Side-chain changes in a minibinder against a Caenorhabditis globin domain-containing protein

The binder covered a largely helical surface of the target, a globin domain-containing protein from Caenorhabditis. This surface combined a hydrophobic patch, a border of acidic and basic side chains, and the nearby N-terminal segment. Every structure described here, and every gain, loss or lack of change, was computed rather than measured.

Target sequence: MGIILAYFRRPKLDVERIRTVWMEHINGNDDYFQEVIRRICKRNEGIRCAMLTQNAQHAESVAEEDFVLSNIADRISQFFHQLIEDDVLMNTVELKKSCYDLGRQHAAYSKKQFKISFWEEFTLTMMDVLEQNYPQTTKEEQKAWLHFQRFINENMLDGYLDALSYNNK

Starting binder sequence: SRPAELRALVIEMLRRQGLDDDSARAAATRDESAIRALAIDYVYGVDDDELDDEDRELRERLREALSS

A model of the two together, with the target as the first chain:
Amino acid sequence: MGIILAYFRRPKLDVERIRTVWMEHINGNDDYFQEVIRRICKRNEGIRCAMLTQNAQHAESVAEEDFVLSNIADRISQFFHQLIEDDVLMNTVELKKSCYDLGRQHAAYSKKQFKISFWEEFTLTMMDVLEQNYPQTTKEEQKAWLHFQRFINENMLDGYLDALSYNNK
Amino acid sequence: SRPAELRALVIEMLRRQGLDDDSARAAATRDESAIRALAIDYVYGVDDDELDDEDRELRERLREALSS
């Protein structure tokens, strides 16, 4: 037995397929993460509230909230763009550092608002959107995309936990 | 309940992938986030040609349980 446990110890990333998903299927299209954010906020009110609190002191209307959530999706898209379209994806040290730093940033959020489980819901939604809205994506490309998100989550977790230890909140 | 339903499906998934009962149950006693990760990995991370009809049915039940 090693099939499920192997998901956490996968060999290096499938850079070619990750780039194909982002560059050719999603086509750098901001619509991908706009839909991810729309779906996850519909599914999970806790996530919606966390995102709004993180990015606005208060939103006075639905339109203001939609604007904040759209901006979050844009920032996530920019993060992926930097990881994939620059030589960062080929540079394991720099790739890990970028993910680690993002994880450290999440430690600044109140534990009442942010939960680690939110990252798994985000992962699920990313895969649902890829499968449903980008049907040209092959199974191998879906697996590569999932592996990429697992890599990101693992390194973000390292940064998050390190930041919590330092802050001792 | 939804968490118990997902956990039972993950146990069955692990057994079908070759884990003995004790190992499958031990893996499935992890927190809810870890159980969801295993289910996501099965739904999206396993090749279709590795699945028979029973496995495909299990995958659909897992997908439904994940979606709430």
């Amino acid at each position: 037995m090693g099939i499920i446990l192997a998901y956490f110890r996968r060999p290096k990333l499938d850079v070619e397929r990750i780039r194909t998903v982002w560059m050719e299927h999603i086509n750098g299209n901001d619509d991908y993460f706009q839909e991810v954010i729309r779906r996850i906020c519909k599914r999970n009110e806790g996530i919606r509230c966390a995102m709004l609190t993180q990015n606005a002191q208060h939103a006075e209307s639905v339109a203001e909230e939609d604007f904040v959530l759209s901006n979050i999706a844009d920032r996530i898209s920019q993060f992926f763009h930097q990881l994939i379209e620059d030589d960062v994806l080929m540079n394991t040290v720099e790739l890990k550092k970028s993910c680690y730093d993002l994880g450290r940033q999440h430690a600044a959020y109140s534990k009442k608002q942010f939960k680690i489980s939110f990252w798994e819901e985000f992962t699920l939604t990313m895969m649902d959107v890829l499968e449903q809205n980008y049907p040209q994506t092959t199974k191998e490309e879906q697996k590569a995309w999932l592996h990429f998100q697992r890599f990101i989550n693992e390194n973000m977790l390292d940064g998050y936990l390190d930041a919590l230890s330092y802050n001792n909140k | 309940s939804r968490p118990a339903e997902l956990r039972a499906l993950v146990i069955e998934m692990l057994r079908r992938q070759g884990l003995d009962d004790d190992s499958a149950r031990a893996a499935a006693t992890r927190d809810e986030s870890a159980i969801r990760a295993l289910a996501i990995d099965y739904v999206y991370g396993v090749d279709d040609d590795e699945l028979d009809d029973e496995d495909r049915e299990l995958r659909e039940r897992l997908r439904e349980a994940l979606s709430s």

The 68-residue binder initially made most of its contacts through helix 3, which lay along target residues S117 to E131 and also reached K139 and R150. Binder helix 1 met target I4, and helix 4 met target L124 and E131. Each variant was made from, and compared with, the best design up to that point, called the working design.

1. Q17F+D47K ranked far worse. Binder Q17, in helix 1, had rested against target I4, while D47, in a loop, had formed a salt bridge with target K143 and lain near the like-charged E140. The variant could not be placed reliably on the target. Reversing the charge at 47 may have turned attraction to K143 into repulsion, but the two changes were not separated.

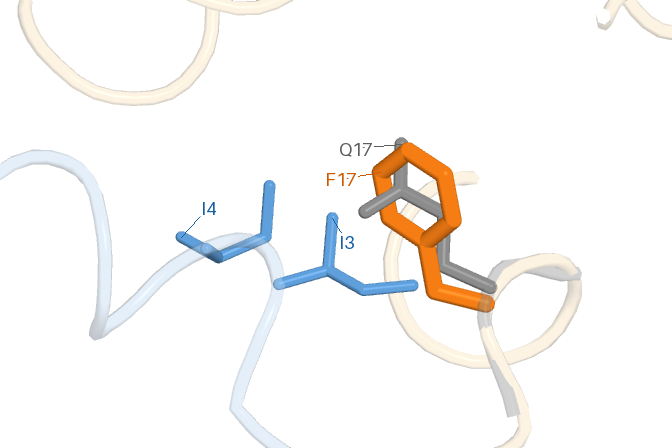
Q17F overlaid on the earlier pose near target I3 and I4, with the old side chain in gray, the new one in orange and target residues in blue. Only one of the repeated predictions is pictured each time, with dashes for its possible hydrogen bonds; the text goes by what most predictions agree on, which may be fewer bonds.

2. A37M was predicted to be strongly deleterious. Binder A37, in helix 3, had sat against target E120, with its backbone hydrogen-bonded to target R150. With methionine, no dependable binding geometry emerged, suggesting that this close approach left little room for a longer side chain.

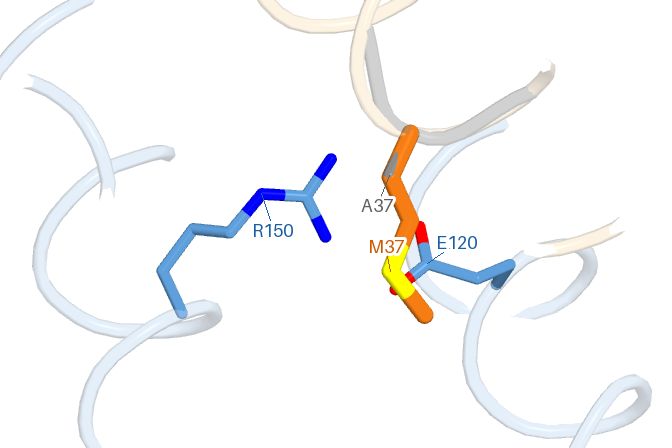
A37M overlaid on the earlier pose, with target E120 and R150.

3. With Q17Y+D47N, predicted affinity decreased sharply. An aromatic ring replaced the binder glutamine beside target I4, and a neutral amide replaced the carboxylate paired with target K143. The modelled complex was too uncertain to assign new contacts, and either the added bulk or the missing charge could have been responsible.

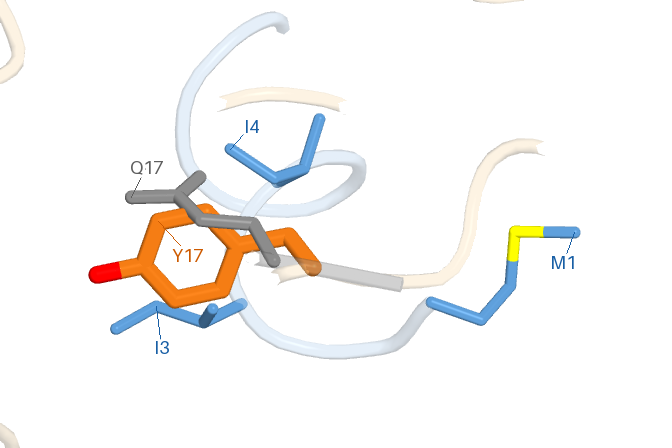
Q17Y with target M1, I3 and I4.

4. A37Y+D47N also ranked much lower. The binder gave up both the small alanine against target E120 and the charge facing target K143, and its position on the target became uncertain. Crowding at 37 would agree with the methionine result, although D47N may have contributed.

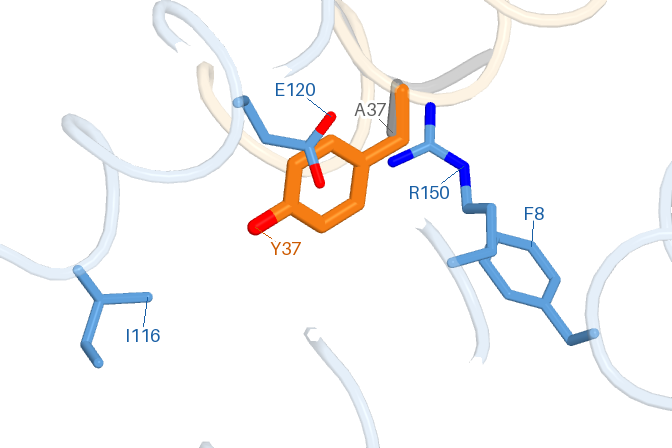
A37Y overlaid on the earlier pose, with target F8, I116, E120 and R150.

5. For I40Y, predicted binding was greatly reduced. Binder I40, in helix 3, had made a hydrophobic contact with target L124. The tyrosine variant had no well-defined placement, perhaps because a long, rigid side chain with a polar tip could not fit the space occupied by the branched isoleucine.

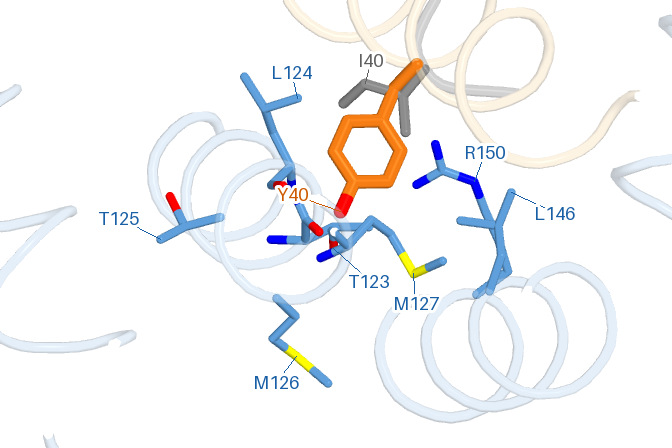
I40Y overlaid on the earlier pose, with target residues including L124, M127, L146 and R150.

6. R30Y+L66I ranked worse. Binder position 30, in helix 2, made no persistent contact with the target as either residue, and in helix 4, I66 lay against target L124 just as leucine had. Elsewhere, binder Q17 lost its contact with target I4, and binder Y44 lost its hydrogen bond to the backbone of target D128. The contacts at the changed positions did not explain the decline.

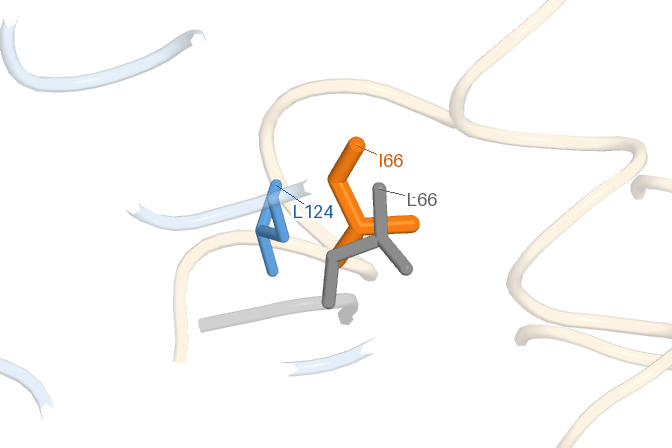
L66I beside target L124.

7. S33D was predicted to be deleterious. In binder helix 3, aspartate kept the contact that serine had made with target S117, but the hydrogen bond from binder Y44 to the target D128 backbone was again lost. A slightly larger, negatively charged side chain may have been a poor match for a site close to target E120.

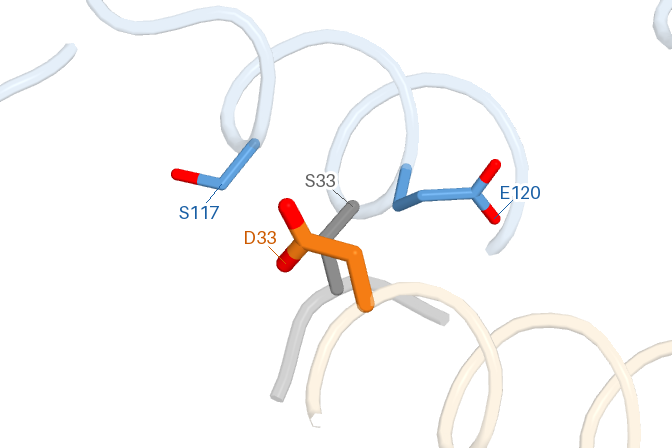
S33D with target S117 and E120.

8. Predicted affinity fell steeply with L14M+Y44V. Binder L14, in helix 1, had made no regular contact with the target. Y44, in helix 3, had lain against target M127 and E131 and hydrogen-bonded to D128 and E131. The variant yielded no trustworthy complex. Valine could supply neither the ring surface nor the hydroxyl, making it the likelier cause, though it was not tested alone.

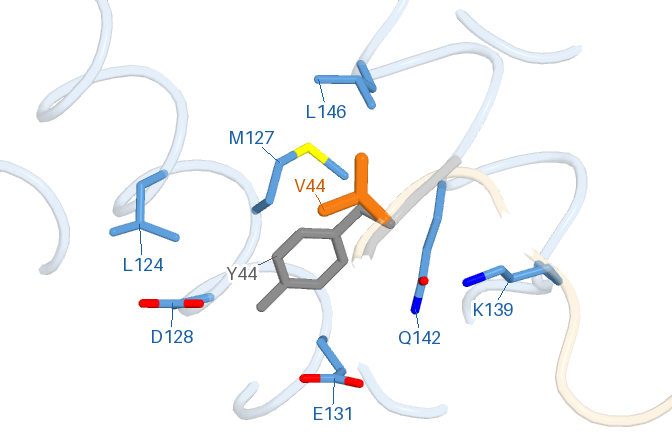
Y44V overlaid on the earlier pose, with target residues including M127, D128, E131 and K139.

9. Y44F ranked better. Phenylalanine kept the contacts with target M127 and E131 while giving up the hydrogen bonds to D128 and E131. Its backbone gained a hydrogen bond to target K139, and binder L14 came into contact with target L5. The ring therefore seemed to matter more than the hydroxyl, whose bonds may not have repaid the cost of shedding water. Y44F was carried into the working design.

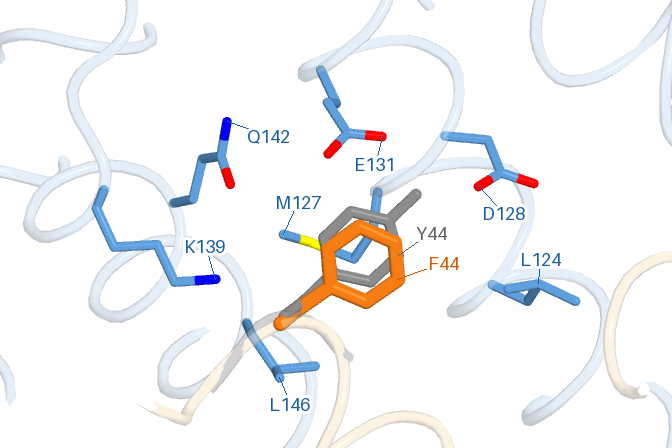
Y44F with target residues including M127, D128, E131 and K139.

10. L19M+R36L improved predicted binding. Binder L19, in a loop, had only grazed target L5, and methionine made no lasting contact. In helix 3, R36 had formed a salt bridge with target E121, whereas L36 lay against both E120 and E121, plausibly covering the nonpolar stems of these glutamates. Binder R2 took over the salt bridge with E121, and binder E32 reached target S117, though it also came near the like-charged E121. The contact between binder L14 and target L5 disappeared. Both changes were kept, with their separate contributions unresolved.

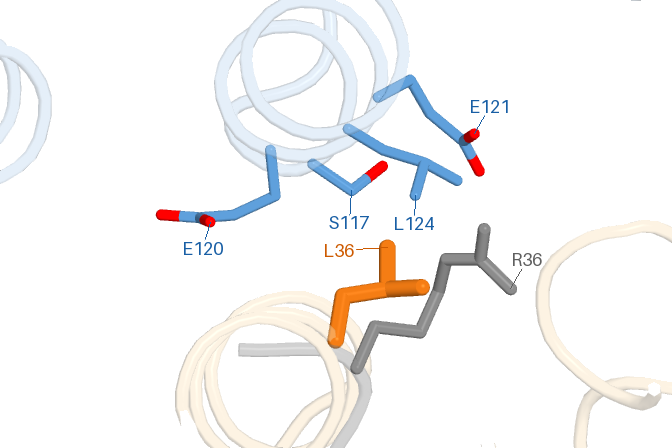
R36L with target S117, E120, E121 and L124.

11. Q17L+R59Y ranked far lower than the working design. Binder Q17 had by then only brushed target M1 to I4, and R59, in helix 4, had sat near the like-charged target K139. Removing that apparent repulsion might have been expected to help, yet the variant could not be positioned with any certainty. The earlier contacts offered no clear explanation.

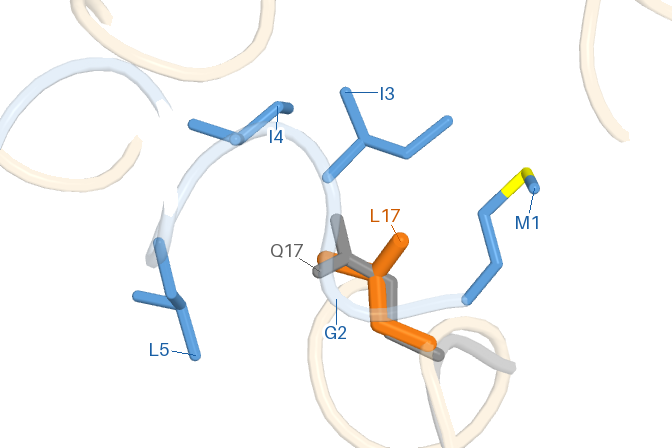
Q17L overlaid on the earlier pose, with target M1, G2, I3, I4 and L5.

12. I40L+L66T was predicted to be highly deleterious. Binder I40 had contacted target E120 and L124, while L66 had contacted L124 and made a backbone hydrogen bond to target R43. The variant adopted a different pose, with L40 against target I116, L157, L161 and Y166, and T66 hydrogen-bonded to Y166. Altering both residues that covered L124 may have undermined the original arrangement.

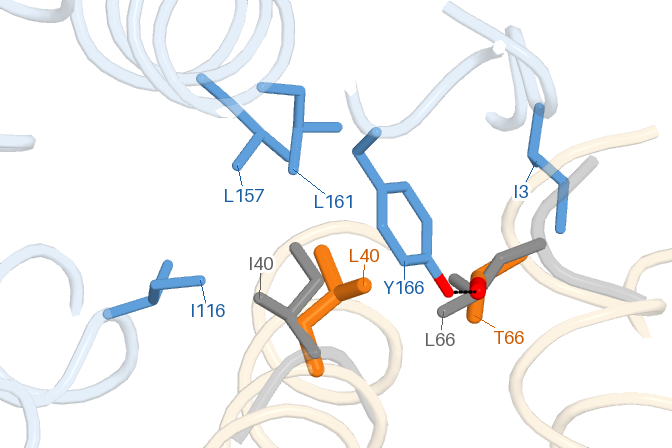
I40L+L66T with the old binder overlaid on the new pose, showing target I3, I116, L157, L161 and Y166.

13. S33T+L66W gave a large decrease in predicted affinity. Binder S33 had hydrogen-bonded to the backbone of target S117, whereas threonine lay against S117 and E120 without that bond. W66 still touched target L124 but lacked the backbone bond to R43, and binder E32 lost contact with S117. New contacts from binder I40 to target L146 and from the binder V43 backbone to target K139 evidently did not compensate. Added bulk at either changed position could have disturbed the fit.

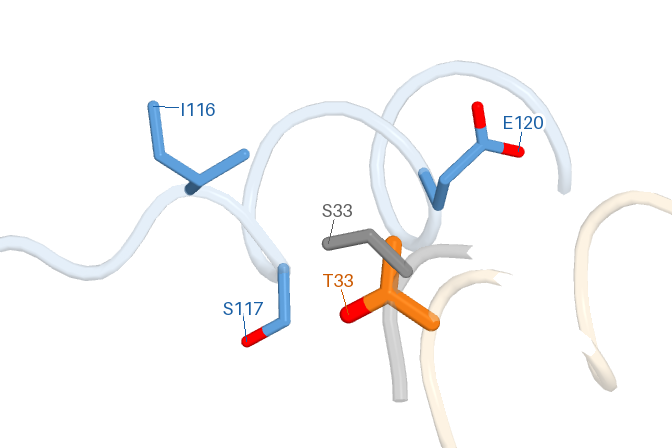
S33T with target I116, S117 and E120.

14. F44L ranked much worse. Binder F44 had spread across target M127, D128 and E131, with its backbone bonded to K139, and leucine left the complex poorly defined. Considered alongside the valine, tyrosine and phenylalanine results, this suggested that the site needed a broad, flat ring and that hydrophobicity alone was insufficient.

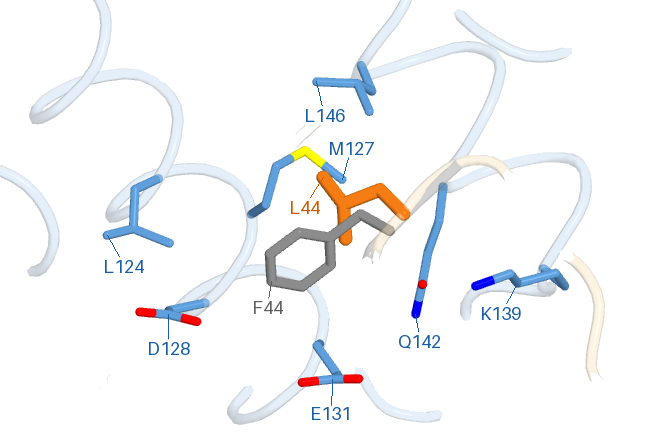
F44L overlaid on the earlier pose, with target residues including M127, D128, E131 and K139.

15. Predicted binding was severely reduced by L66P. Binder leucine had supplied a side-chain contact with target L124 and a backbone hydrogen bond to target R43, and no credible placement was found with proline. Being shorter and lacking a backbone amide hydrogen, proline may have both uncovered L124 and distorted the end of helix 4.

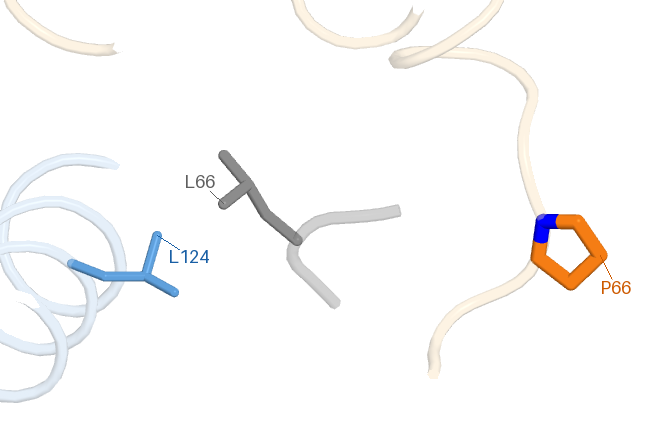
L66P overlaid on the earlier pose, beside target L124.

16. S33R ranked far lower. The hydrogen bond from binder serine to the target S117 backbone was lost, and the pose shifted, leaving arginine in only marginal contact with target D162. Binder F44 also lost its contacts with target D128, E131 and K139. Since aspartate had fared poorly too, size seemed more likely than the sign of the charge to be the limit here.

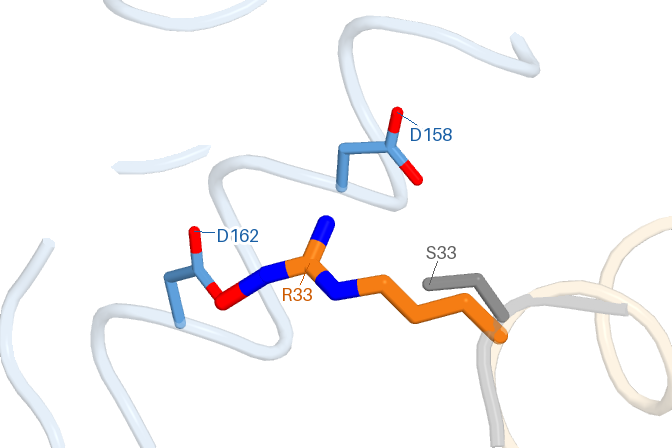
S33R with the old binder overlaid on the new pose, showing target D158 and D162.

17. S67H was predicted to be beneficial. Near the end of binder helix 4, serine had scarcely reached target R43. Histidine instead lay against target D128 and hydrogen-bonded to it, and binder F44 gained a contact with target L124. The imidazole probably suited this edge of the interface because it offered both a ring surface and a hydrogen-bond donor to the carboxylate. The change was retained.

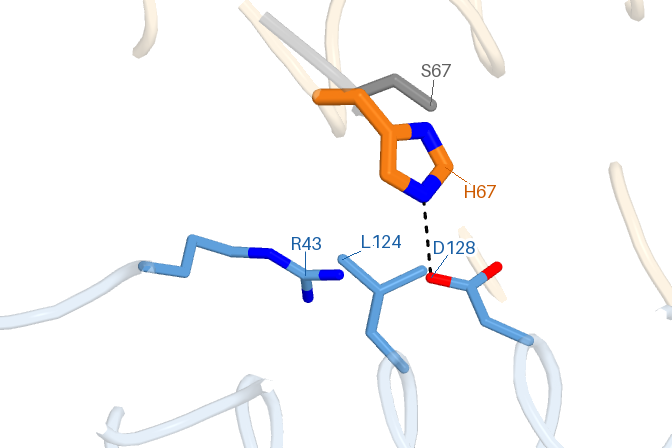
S67H with target R43, L124 and D128.

The best design overall carried L19M+R36L+Y44F+S67H. It ranked far better than the starting binder, and its interface was predicted with confidence.

Final binder sequence: SRPAELRALVIEMLRRQGMDDDSARAAATRDESAILALAIDYVFGVDDDELDDEDRELRERLREALHS

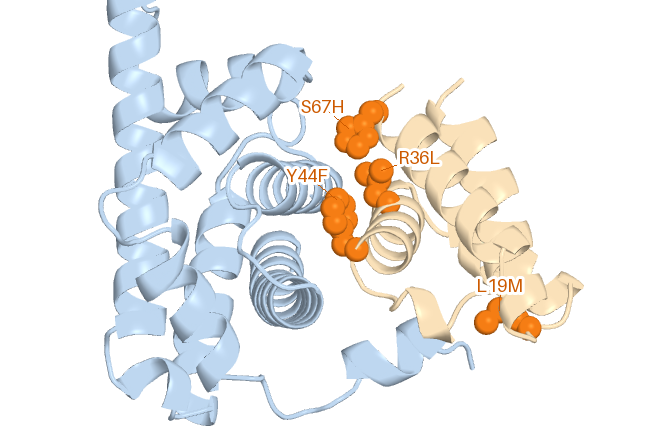
The final complex, with the target in pale blue, the binder in pale orange and side chains that differ from the start as orange spheres.

Taken together, the predictions favored a hydrophobic center over target L124 and M127, built from isoleucine at binder position 40, phenylalanine at 44 and leucine at 66. They favored small residues where helix 3 approached closely, with serine at 33 near target S117 and alanine at 37 near E120 and R150. Histidine at 67 provided a polar partner for target D128, and leucine at 36, introduced together with L19M, lay against target E120. Salt bridges surrounded this center, from binder R2, E32, D41, D47 and R63 to target E121, K115, R150, K143 and E131, respectively, although none was tested in isolation.

The predictions disfavored larger or charged residues at binder position 33, bulk at 37, tyrosine at 40, aliphatic replacement of the ring at 44 and proline at 66. Every variant that altered Q17 or D47, or otherwise replaced L66, also ranked lower, but each included a second change, so the case for preserving those residues was less direct.